# Antibody mutations against a TfoX N-terminal domain-containing protein

The target is a TfoX N-terminal domain-containing protein from Comamonadaceae.

Target (residues unprefixed): MPARPIAPETLRLIGAVQDALAERLGAQATVEERTLFGCHAFMVDGKLCLAVKGEDLLVRLPPQDHAATAEQPAVRELDSRGGMPGYFWVEPAGYATRAQWEHWVDAALAYNPRAKASPRRRKK

Starting Fv (heavy chain H:, light chain L:, each numbered sequentially): VH: QVQLQESGPGLVKPSETLSLTCTVSGYSISSGYPLGWIRQPPGKGLEWIGSIITFDLTRYNPSLKTRVTISVDTSKNQFSLKLSSVTAADTAVYYCARLEPFFSESSQGISAAIDIWGQGTMVTVSS VL: QSALTQPPSASGSPGQSVTISCTGTSSDVGRKIGVSWYQQHPGKAPKLMIYETSKRPSGVPDRFSGSKSGNTASLTVSGLQAEDEADYYCSSLLPRFRIVFGGGTKLTVL

Modelled complex:
């Protein structure tokens, strides 16, 4: 059988993001899912919105709010050297309640229309 | 060795609820493999009904979604299918199954395969 | 829900090779995650033969092989034996963990 199995907790988080996007975006939005080395990315209208790695949730938020977001508990910058402003990992403690979960999903979706397009995948 | 075995009534009246149980042996279902139901009308092909991906995450075939419930009982190492408001079109062999999910070799998504099938049980819907 | 297209039947003589096609779209078979193939003998449950387009589970002989080009996957059975006579189904995983099957191909060994 396959050499790269997926943990149940990771499947749960992926499924939760799928449901949250389906509830909020409806059928007209374009949602594409991709997997990169165990990171499961959710592209909304061609732009990275949310991603999952293990039990951590990646959120893409306004870069101008970066410093305030970085101070929140259970949140880590994607790039600690400052090269990726607005990108954060939220650990399980940071999305443990319904209010916390909805906050992160809603914040990422509110920013997504203003986000610049992610680099295109190379064709080949 | 891992085995899945379907059980339940072989005859169900129209408009009633079809109810099946799958008993899992050889491992604890609390280990978290996704579990599903597939059916096959006589002489026809396979149709996925739905899966329980984790204990509180289910996915259903859109054509059946309003009539289907899949649930798990970890204390009995069992999971079940309920299909409400049945008609003759629901006559089929019903299989329970275990899925193995994995990250694709290309790193372009999640894939899964059905690695273990139950023996299958025939359910006839007839007045 | 979309069905994947397979020929209804295929045949070959013992020792020969037969290829069964499975055609879908860019949203299913064409996805890079690949397809699975299942063998079903009459009155029996299906058995996984190929996953991720070309990989064999333990215990499946190497005369069963799979490939894909564009939106068409193929199962090739070489060195045909009488016990290969069965129905064969392709399967694809769609987003949100949805599973679809092809219509099936009855393989006859002449």
């Amino acid at each position: 059988m396959p050499a790269r199995p997926i943990a149940p907790e990771t499947l749960r988080l992926i499924g939760a993001v799928q449901d949250a996007l389906a509830e909020r975006l409806g059928a007209q939005a374009t949602v594409e899912e991709r997997t990169l080395f165990g990171c499961h990315a959710f592209m909304v209208d061609g732009k990275l919105c949310l991603a999952v790695k293990g039990e951590d949730l990646l959120v893409r938020l306004p870069p101008q709010d970066h410093a305030a977001t970085a101070e929140q508990p259970a949140v880590r910058e994607l790039d600690s050297r400052g090269g990726m402003p607005g990108y954060f990992w939220v650990e399980p403690a940071g999305y443990a309640t319904r209010a916390q979960w909805e906050h992160w999903v809603d914040a990422a979706l509110a920013y997504n229309p203003r986000a610049k397009a992610s680099p295109r995948r190379r064709k080949k | 060795q891992v085995q899945l075995q379907e059980s339940g009534p072989g005859l169900v009246k129209p408009s009633e609820t079809l109810s099946l149980t799958c008993t899992v042996s050889g491992y604890s279902i609390s280990s978290g493999y996704p579990l599903g139901w597939i059916r096959q009308p006589p002489g026809k092909g396979l149709e996925w009904i739905g899966s329980i991906i984790t204990f509180d995450l289910t996915r259903y075939n859109p054509s059946l979604k309003t009539r289907v419930t899949i649930s798990v009982d970890t204390s009995k190492n069992q999971f079940s299918l309920k299909l409400s408001s049945v008609t003759a079109a629901d006559t089929a062999v019903y299989y329970c199954a275990r899925l193995e999910p994995f990250f694709s070799e290309s790193s372009q998504g999640i894939s899964a395969a059905i690695d273990i099938w139950g023996q299958g049980t025939m359910v006839t819907v007839s007045s | 829900q979309s069905a994947l297209t397979q020929p209804p039947s295929a045949s070959g003589s013992p020792g020969q090779s037969v290829t069964i096609s499975c055609t879908g779209t860019s949203s299913d078979v064409g996805r890079k995650i690949g397809v699975s193939w299942y063998q079903q003998h009459p009155g029996k449950a299906p058995k996984l033969m190929i996953y991720e387009t070309s990989k064999r589970p333990s215990g499946v002989p190497d005369r069963f092989s799979g490939s894909k080009s564009g939106n068409t996957a193929s199962l090739t059975v070489s060195g045909l034996q009488a016990e290969d006579e069965a129905d064969y189904y392709c399967s694809s995983l769609l987003p949100r963990f949805r599973i679809v099957f092809g219509g099936g191909t009855k393989l006859t060994v002449l």

All structures and binding changes here come from computer prediction, and none is measured in the lab.

## H:Leu57→Phe + H:Gly109→Phe

H:Leu57 in CDR-H2 rests against helical Gly15, while H:Gly109 in CDR-H3 grazes Arg34 and Thr35. Are two phenylalanines favourable here?

No, they are predicted to be strongly unfavourable. No reliable pose emerges, so crowding by either ring is only a guess. The starting design remains the baseline.

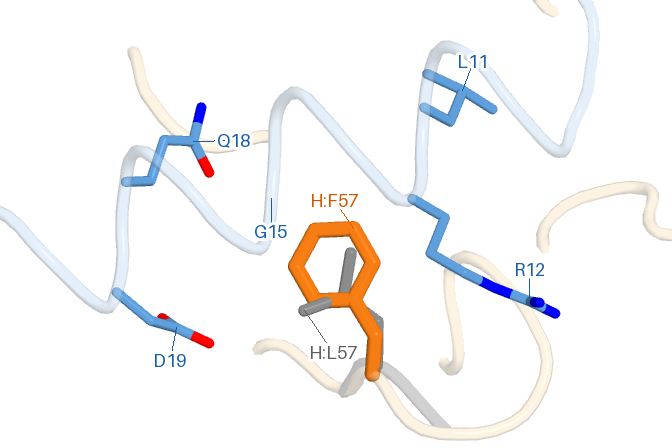
H:Leu57→Phe is overlaid on the starting pose near Leu11, Arg12 and Gly15, with the old side chain gray, the new one orange and target residues blue. In every panel, a dashed line is a polar contact in that particular model; the text goes by what most predictions agree on, which may be fewer bonds.

## H:Phe102→Tyr + L:Phe97→Leu

H:Phe102 in CDR-H3 brushes Arg4 and Ile6, and L:Phe97 in CDR-L3 packs against Leu11. How do these mutations alter recognition?

Predicted recognition improves greatly, and both enter the baseline. Each new residue touches the target only lightly, but H:Pro101 gains a backbone hydrogen bond to Ile6, H:Tyr33 meets Pro5 and H:Pro34 meets Leu11. H:Phe103 loses its backbone bond to Arg4, and H:Leu57 leaves Gly15. The benefit may come from resettling against the target's N-terminal loop.

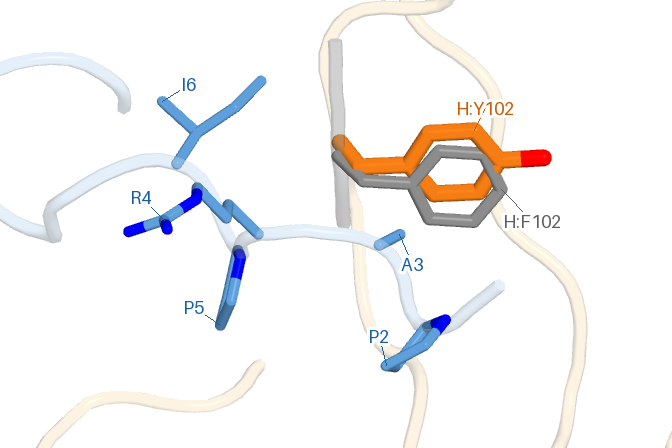
H:Phe102→Tyr is shown with target residues Pro2 through Ile6.

## H:Gly32→Glu + H:Tyr102→Arg

H:Gly32 in CDR-H1 skims Pro8, and H:Tyr102 skims Arg4 and Ile6. Does adding these charges raise, lower or preserve binding?

It lowers predicted binding sharply, so the baseline stays. The glutamate grazes Pro5, Ile6 and Pro8, the arginine grazes Ile6, and H:Pro34 loses Leu11. Neither charge finds a partner, which may be costly beside these nonpolar residues.

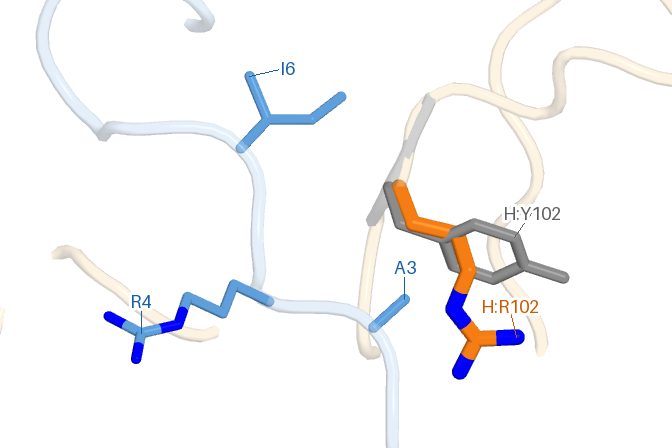
H:Tyr102→Arg is shown with Ala3, Arg4 and Ile6.

## H:Tyr102→Arg + L:Arg96→Asn

H:Tyr102 lies lightly against the N-terminal loop. L:Arg96 in CDR-L3 packs against Gln18 and forms a salt bridge with Asp19. Does this pair reduce binding?

Yes, predicted binding falls steeply, and the variant is dropped. H:Arg102 hydrogen-bonds to Ala3's backbone and packs along Ala3 to Pro5, but L:Asn96 merely brushes Gln18. The pose shifts, shedding contacts with Pro5, Ile14 and His40. The lost salt bridge may matter, though arginine at H:102 is common to both of these setbacks.

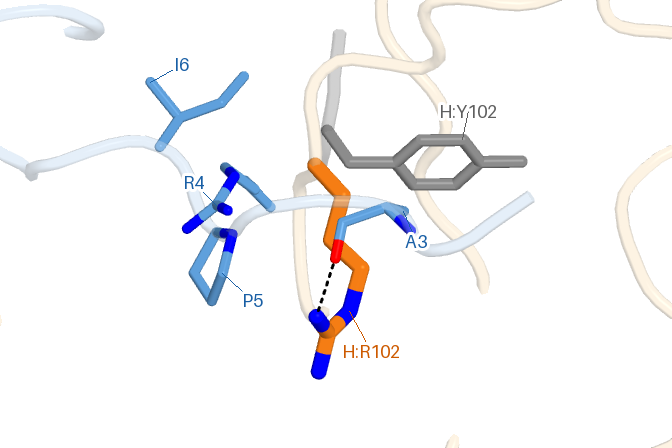
H:Tyr102→Arg is shown with Ala3, Arg4, Pro5 and Ile6.

## H:Thr54→Ala + H:Pro101→Phe

H:Thr54 in CDR-H2 sits against Pro8 and Arg12. H:Pro101 in CDR-H3 bonds to Ile6 backbone to backbone and packs against Leu11. Is binding up, down or flat?

Up, in the prediction, and both mutations join the baseline. The new residues keep those contacts, while H:Leu57 regains Gly15 and H:Pro34 loses Leu11. Phenylalanine may cover Leu11 more fully, or alanine may let CDR-H2 sit closer.

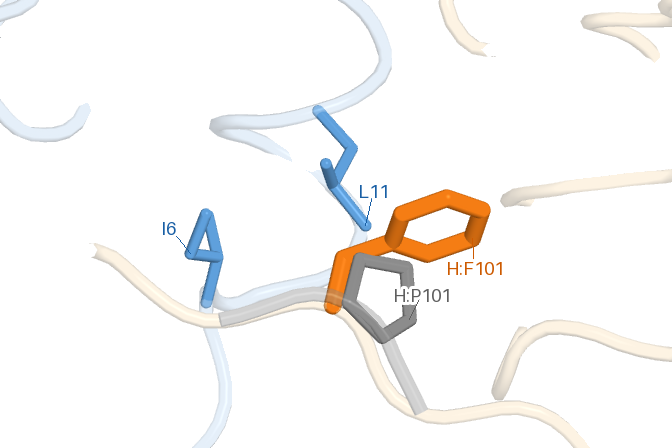
H:Pro101→Phe is shown with Ile6 and Leu11.

## H:Gly32→Lys + H:Asp115→Asn

H:Gly32 grazes Pro8, and H:Asp115 in CDR-H3 lies against Met1. What is the verdict on this pair?

The prediction is neutral, leaving the baseline in place. Lysine also just grazes Pro8, and asparagine has no lasting contact. L:Tyr51 loses Met1 and H:Ala54 loses Arg12. Touching Met1 apparently matters little, and H:32 evidently has room for a long side chain.

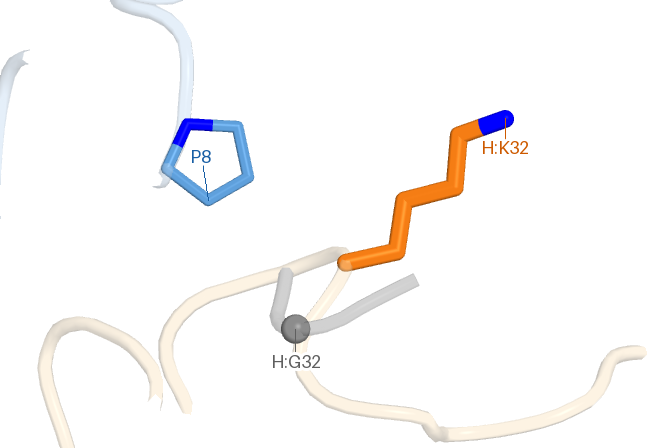
H:Gly32→Lys is shown with Pro8.

## H:Ala54→Val + L:Leu97→Phe

H:Ala54 packs against Pro8 and Arg12, while L:Leu97 now only brushes Gln18. Are larger hydrophobic side chains favourable?

They are predicted to be neither helpful nor harmful, and are not kept. Valine retains alanine's contacts, phenylalanine reaches Leu11, Ile14 and Gln18, and L:Arg96 gains a hydrogen bond to Gln18's backbone. Extra contacts need not bring a better prediction.

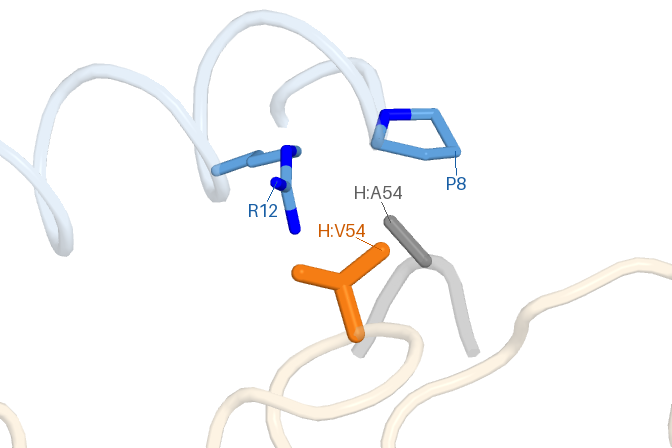
H:Ala54→Val is shown with Pro8 and Arg12.

## H:Gly32→Leu + H:Phe101→Gly

H:Gly32 skims Pro8, while H:Phe101 bonds to Ile6's backbone and covers Leu11. How does recognition change?

Predicted recognition worsens greatly, so the baseline stands. Leucine packs against Pro8, and glycine keeps the Ile6 bond but loses Leu11. L:Tyr51 also leaves Pro2. Since H:32 tolerates lysine, the likelier cause is glycine at H:101, which removes hydrophobic packing and may loosen the loop.

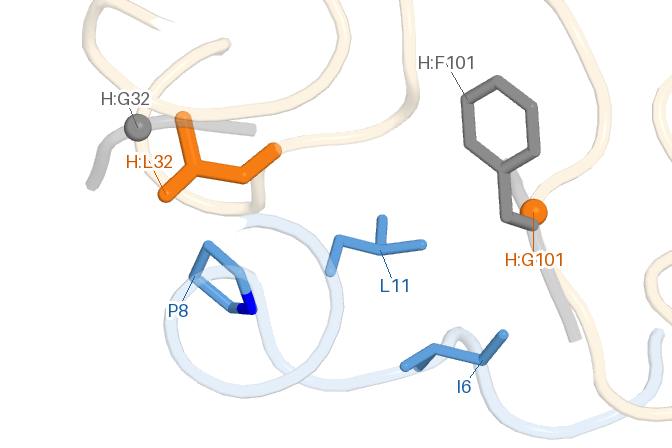
H:Phe101→Gly and H:Gly32→Leu are shown with Ile6, Pro8 and Leu11.

## H:Ser31→Leu + L:Tyr51→Glu

H:Ser31 in CDR-H1 grazes Pro8, and the framework residue L:Tyr51 packs against Met1 and Pro2. Do these mutations raise, lower or preserve binding?

They preserve predicted binding, and the baseline is unchanged. Leucine only skims Pro8, and glutamate makes no persistent contact. The tyrosine's hold on the target's tip seems dispensable, perhaps because chain ends are often mobile.

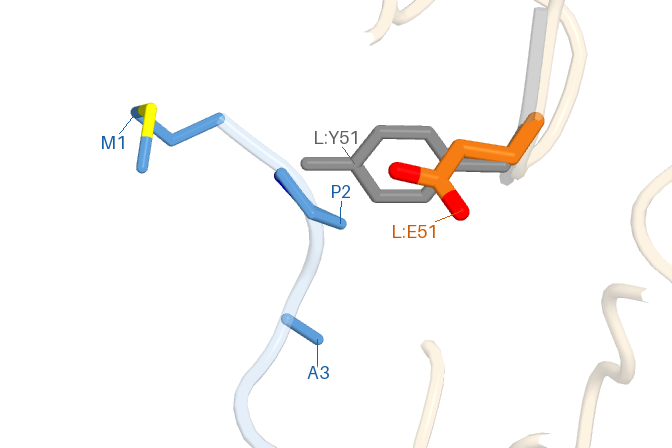
L:Tyr51→Glu is shown with Met1, Pro2 and Ala3.

## H:Gly109→His + L:Tyr51→Gln

H:Gly109 brushes Thr35 on a target strand, and L:Tyr51 covers Met1 and Pro2. Does this pair reduce binding?

No, predicted binding holds, and the baseline stays. Histidine hydrogen-bonds to Glu33's backbone and packs against Arg34, while glutamine lets go of the target. A gain could be offsetting a loss, but the previous variant suggests that both effects are small.

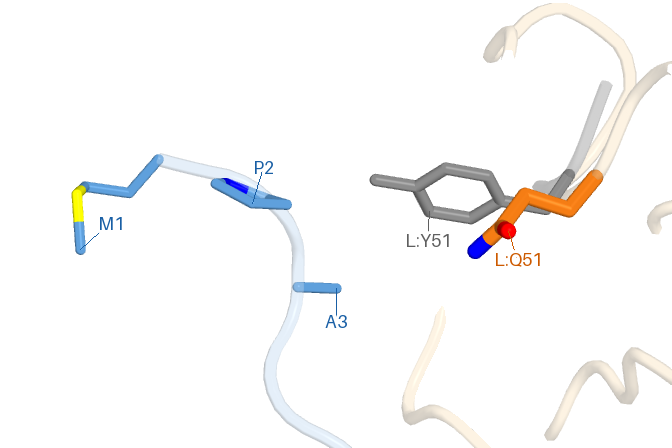
L:Tyr51→Gln is shown with Met1, Pro2 and Ala3.

## H:Asp56→Glu + L:Leu97→Phe

H:Asp56 in CDR-H2 forms a salt bridge with Arg12, and L:Leu97 grazes Gln18. Does binding go up, down or stay flat?

It stays flat in the prediction, and neither mutation is kept. The longer acid maintains the bridge, and phenylalanine again reaches Leu11, Ile14 and Gln18. Restoring this ring twice without apparent cost hints that H:Tyr102, more than L:Leu97, underlies their earlier joint gain.

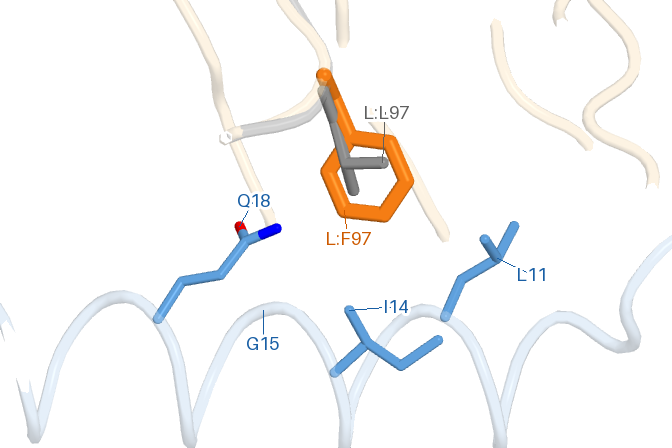
L:Leu97→Phe is shown with Leu11, Ile14, Gly15 and Gln18.

## H:Gly109→Lys + H:Ala113→Ile

In CDR-H3, H:Gly109 skims Thr35 and H:Ala113 skims Met1. What is the verdict on enlarging both?

It is predicted to be beneficial, and this variant becomes the baseline. Lysine forms a salt bridge with Glu32 and a hydrogen bond to Glu33's backbone. Isoleucine and H:Tyr102 both pack against Pro2, and L:Tyr51 bonds to Met1's backbone. Histidine makes the Glu33 bond without a net gain, so the charge pair or the Pro2 packing is the likelier source.

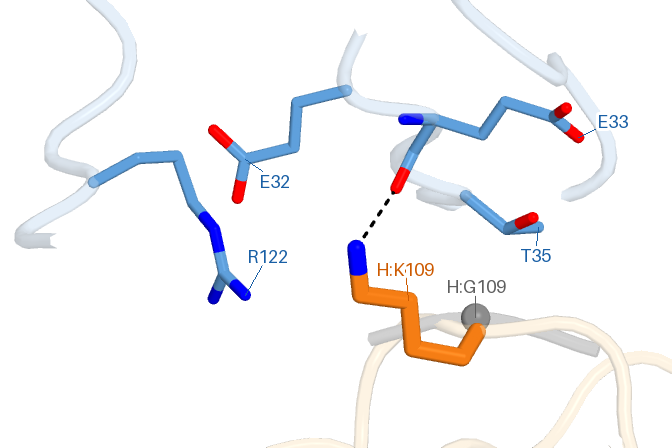
H:Gly109→Lys is shown with Glu32, Glu33, Thr35 and Arg122.

## H:Arg59→Ala + H:Tyr102→Val

H:Arg59 in CDR-H2 hydrogen-bonds to Gln18 and to Gly15's backbone, and pairs with Asp19. H:Tyr102 packs against Pro2. Are smaller side chains favourable?

No, they are predicted to be very unfavourable, and the baseline is retained. Alanine loses all of arginine's contacts, valine only brushes Ala3 to Ile6, and CDR-H2 rearranges its packing along the helix. Losing the polar network is a plausible cause, but so is losing the aromatic ring.

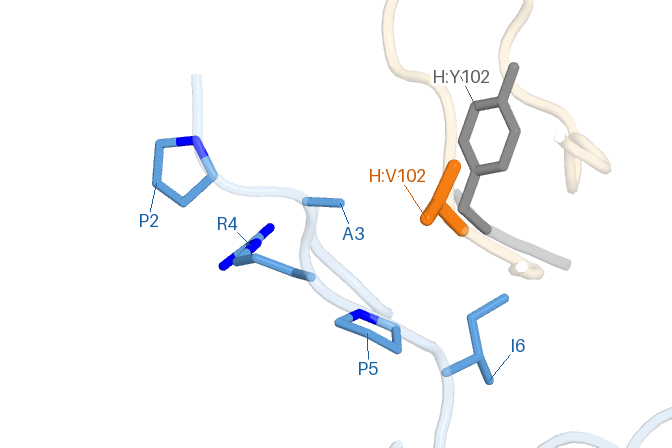
H:Tyr102→Val is shown with target residues Pro2 through Ile6.

## H:Glu100→Ile + L:Arg31→Val

H:Glu100 in CDR-H3 lies against Pro5, while L:Arg31 in CDR-L1 has no stable contact. How does removing both charges alter recognition?

Predicted recognition is essentially unchanged, and the baseline stays. Isoleucine keeps the Pro5 contact and valine makes none, suggesting that neither charge is important.

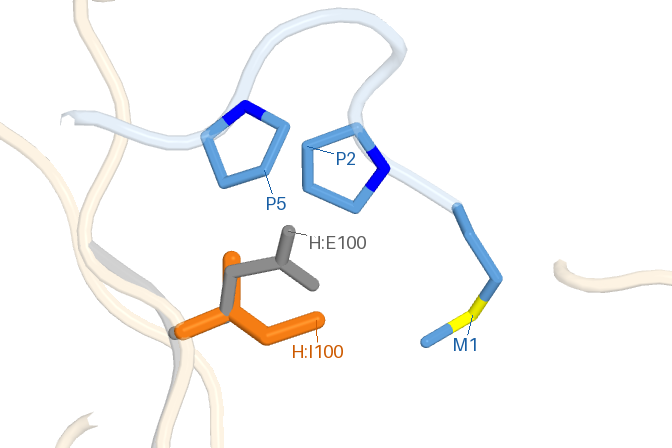
H:Glu100→Ile is shown with Met1, Pro2 and Pro5.

## What this target wants

The best design carries H:Thr54→Ala + H:Pro101→Phe + H:Phe102→Tyr + H:Gly109→Lys + H:Ala113→Ile + L:Phe97→Leu. Its predicted binding is far better than the starting design's, with a confidently modelled interface.

Final sequence: VH: QVQLQESGPGLVKPSETLSLTCTVSGYSISSGYPLGWIRQPPGKGLEWIGSIIAFDLTRYNPSLKTRVTISVDTSKNQFSLKLSSVTAADTAVYYCARLEFYFSESSQKISAIIDIWGQGTMVTVSS VL: QSALTQPPSASGSPGQSVTISCTGTSSDVGRKIGVSWYQQHPGKAPKLMIYETSKRPSGVPDRFSGSKSGNTASLTVSGLQAEDEADYYCSSLLPRLRIVFGGGTKLTVL

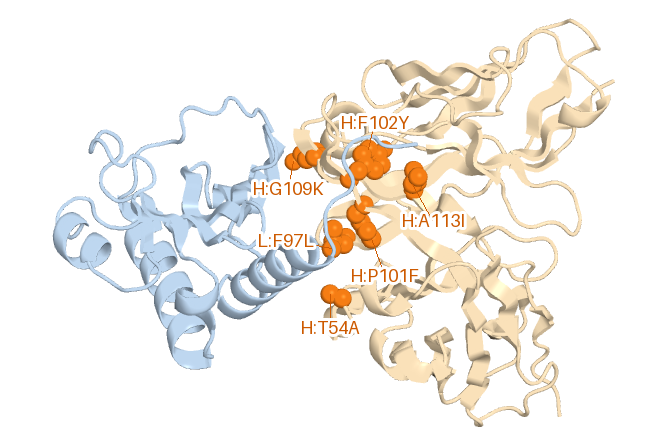
The final complex shows the target in pale blue and the binder in pale orange, with mutated side chains as orange spheres.

Because the mutations come in pairs, preferences at single positions are inferences. The predictions favour a hydrophobic CDR-H3: phenylalanine at H:101 over Leu11, tyrosine at H:102 and isoleucine at H:113 beside Pro2. H:Phe103 and H:Ile110, never varied, cover Ile6, Ile14 and His40, while the backbones of H:101 and H:108 bond to Ile6 and Thr35.

Around this core, the predictions favour complementary charges: H:Arg59 and L:Arg96 at Asp19, H:Lys109 at Glu32, and either acid at H:56 for Arg12. Alanine or valine suits H:54, leucine or phenylalanine suits L:97, and H:31, H:100, H:115, L:31 and L:51 appear tolerant.

The predictions argue against glycine at H:101, arginine or valine at H:102, removing either arginine facing Asp19, and placing phenylalanine at both H:57 and H:109.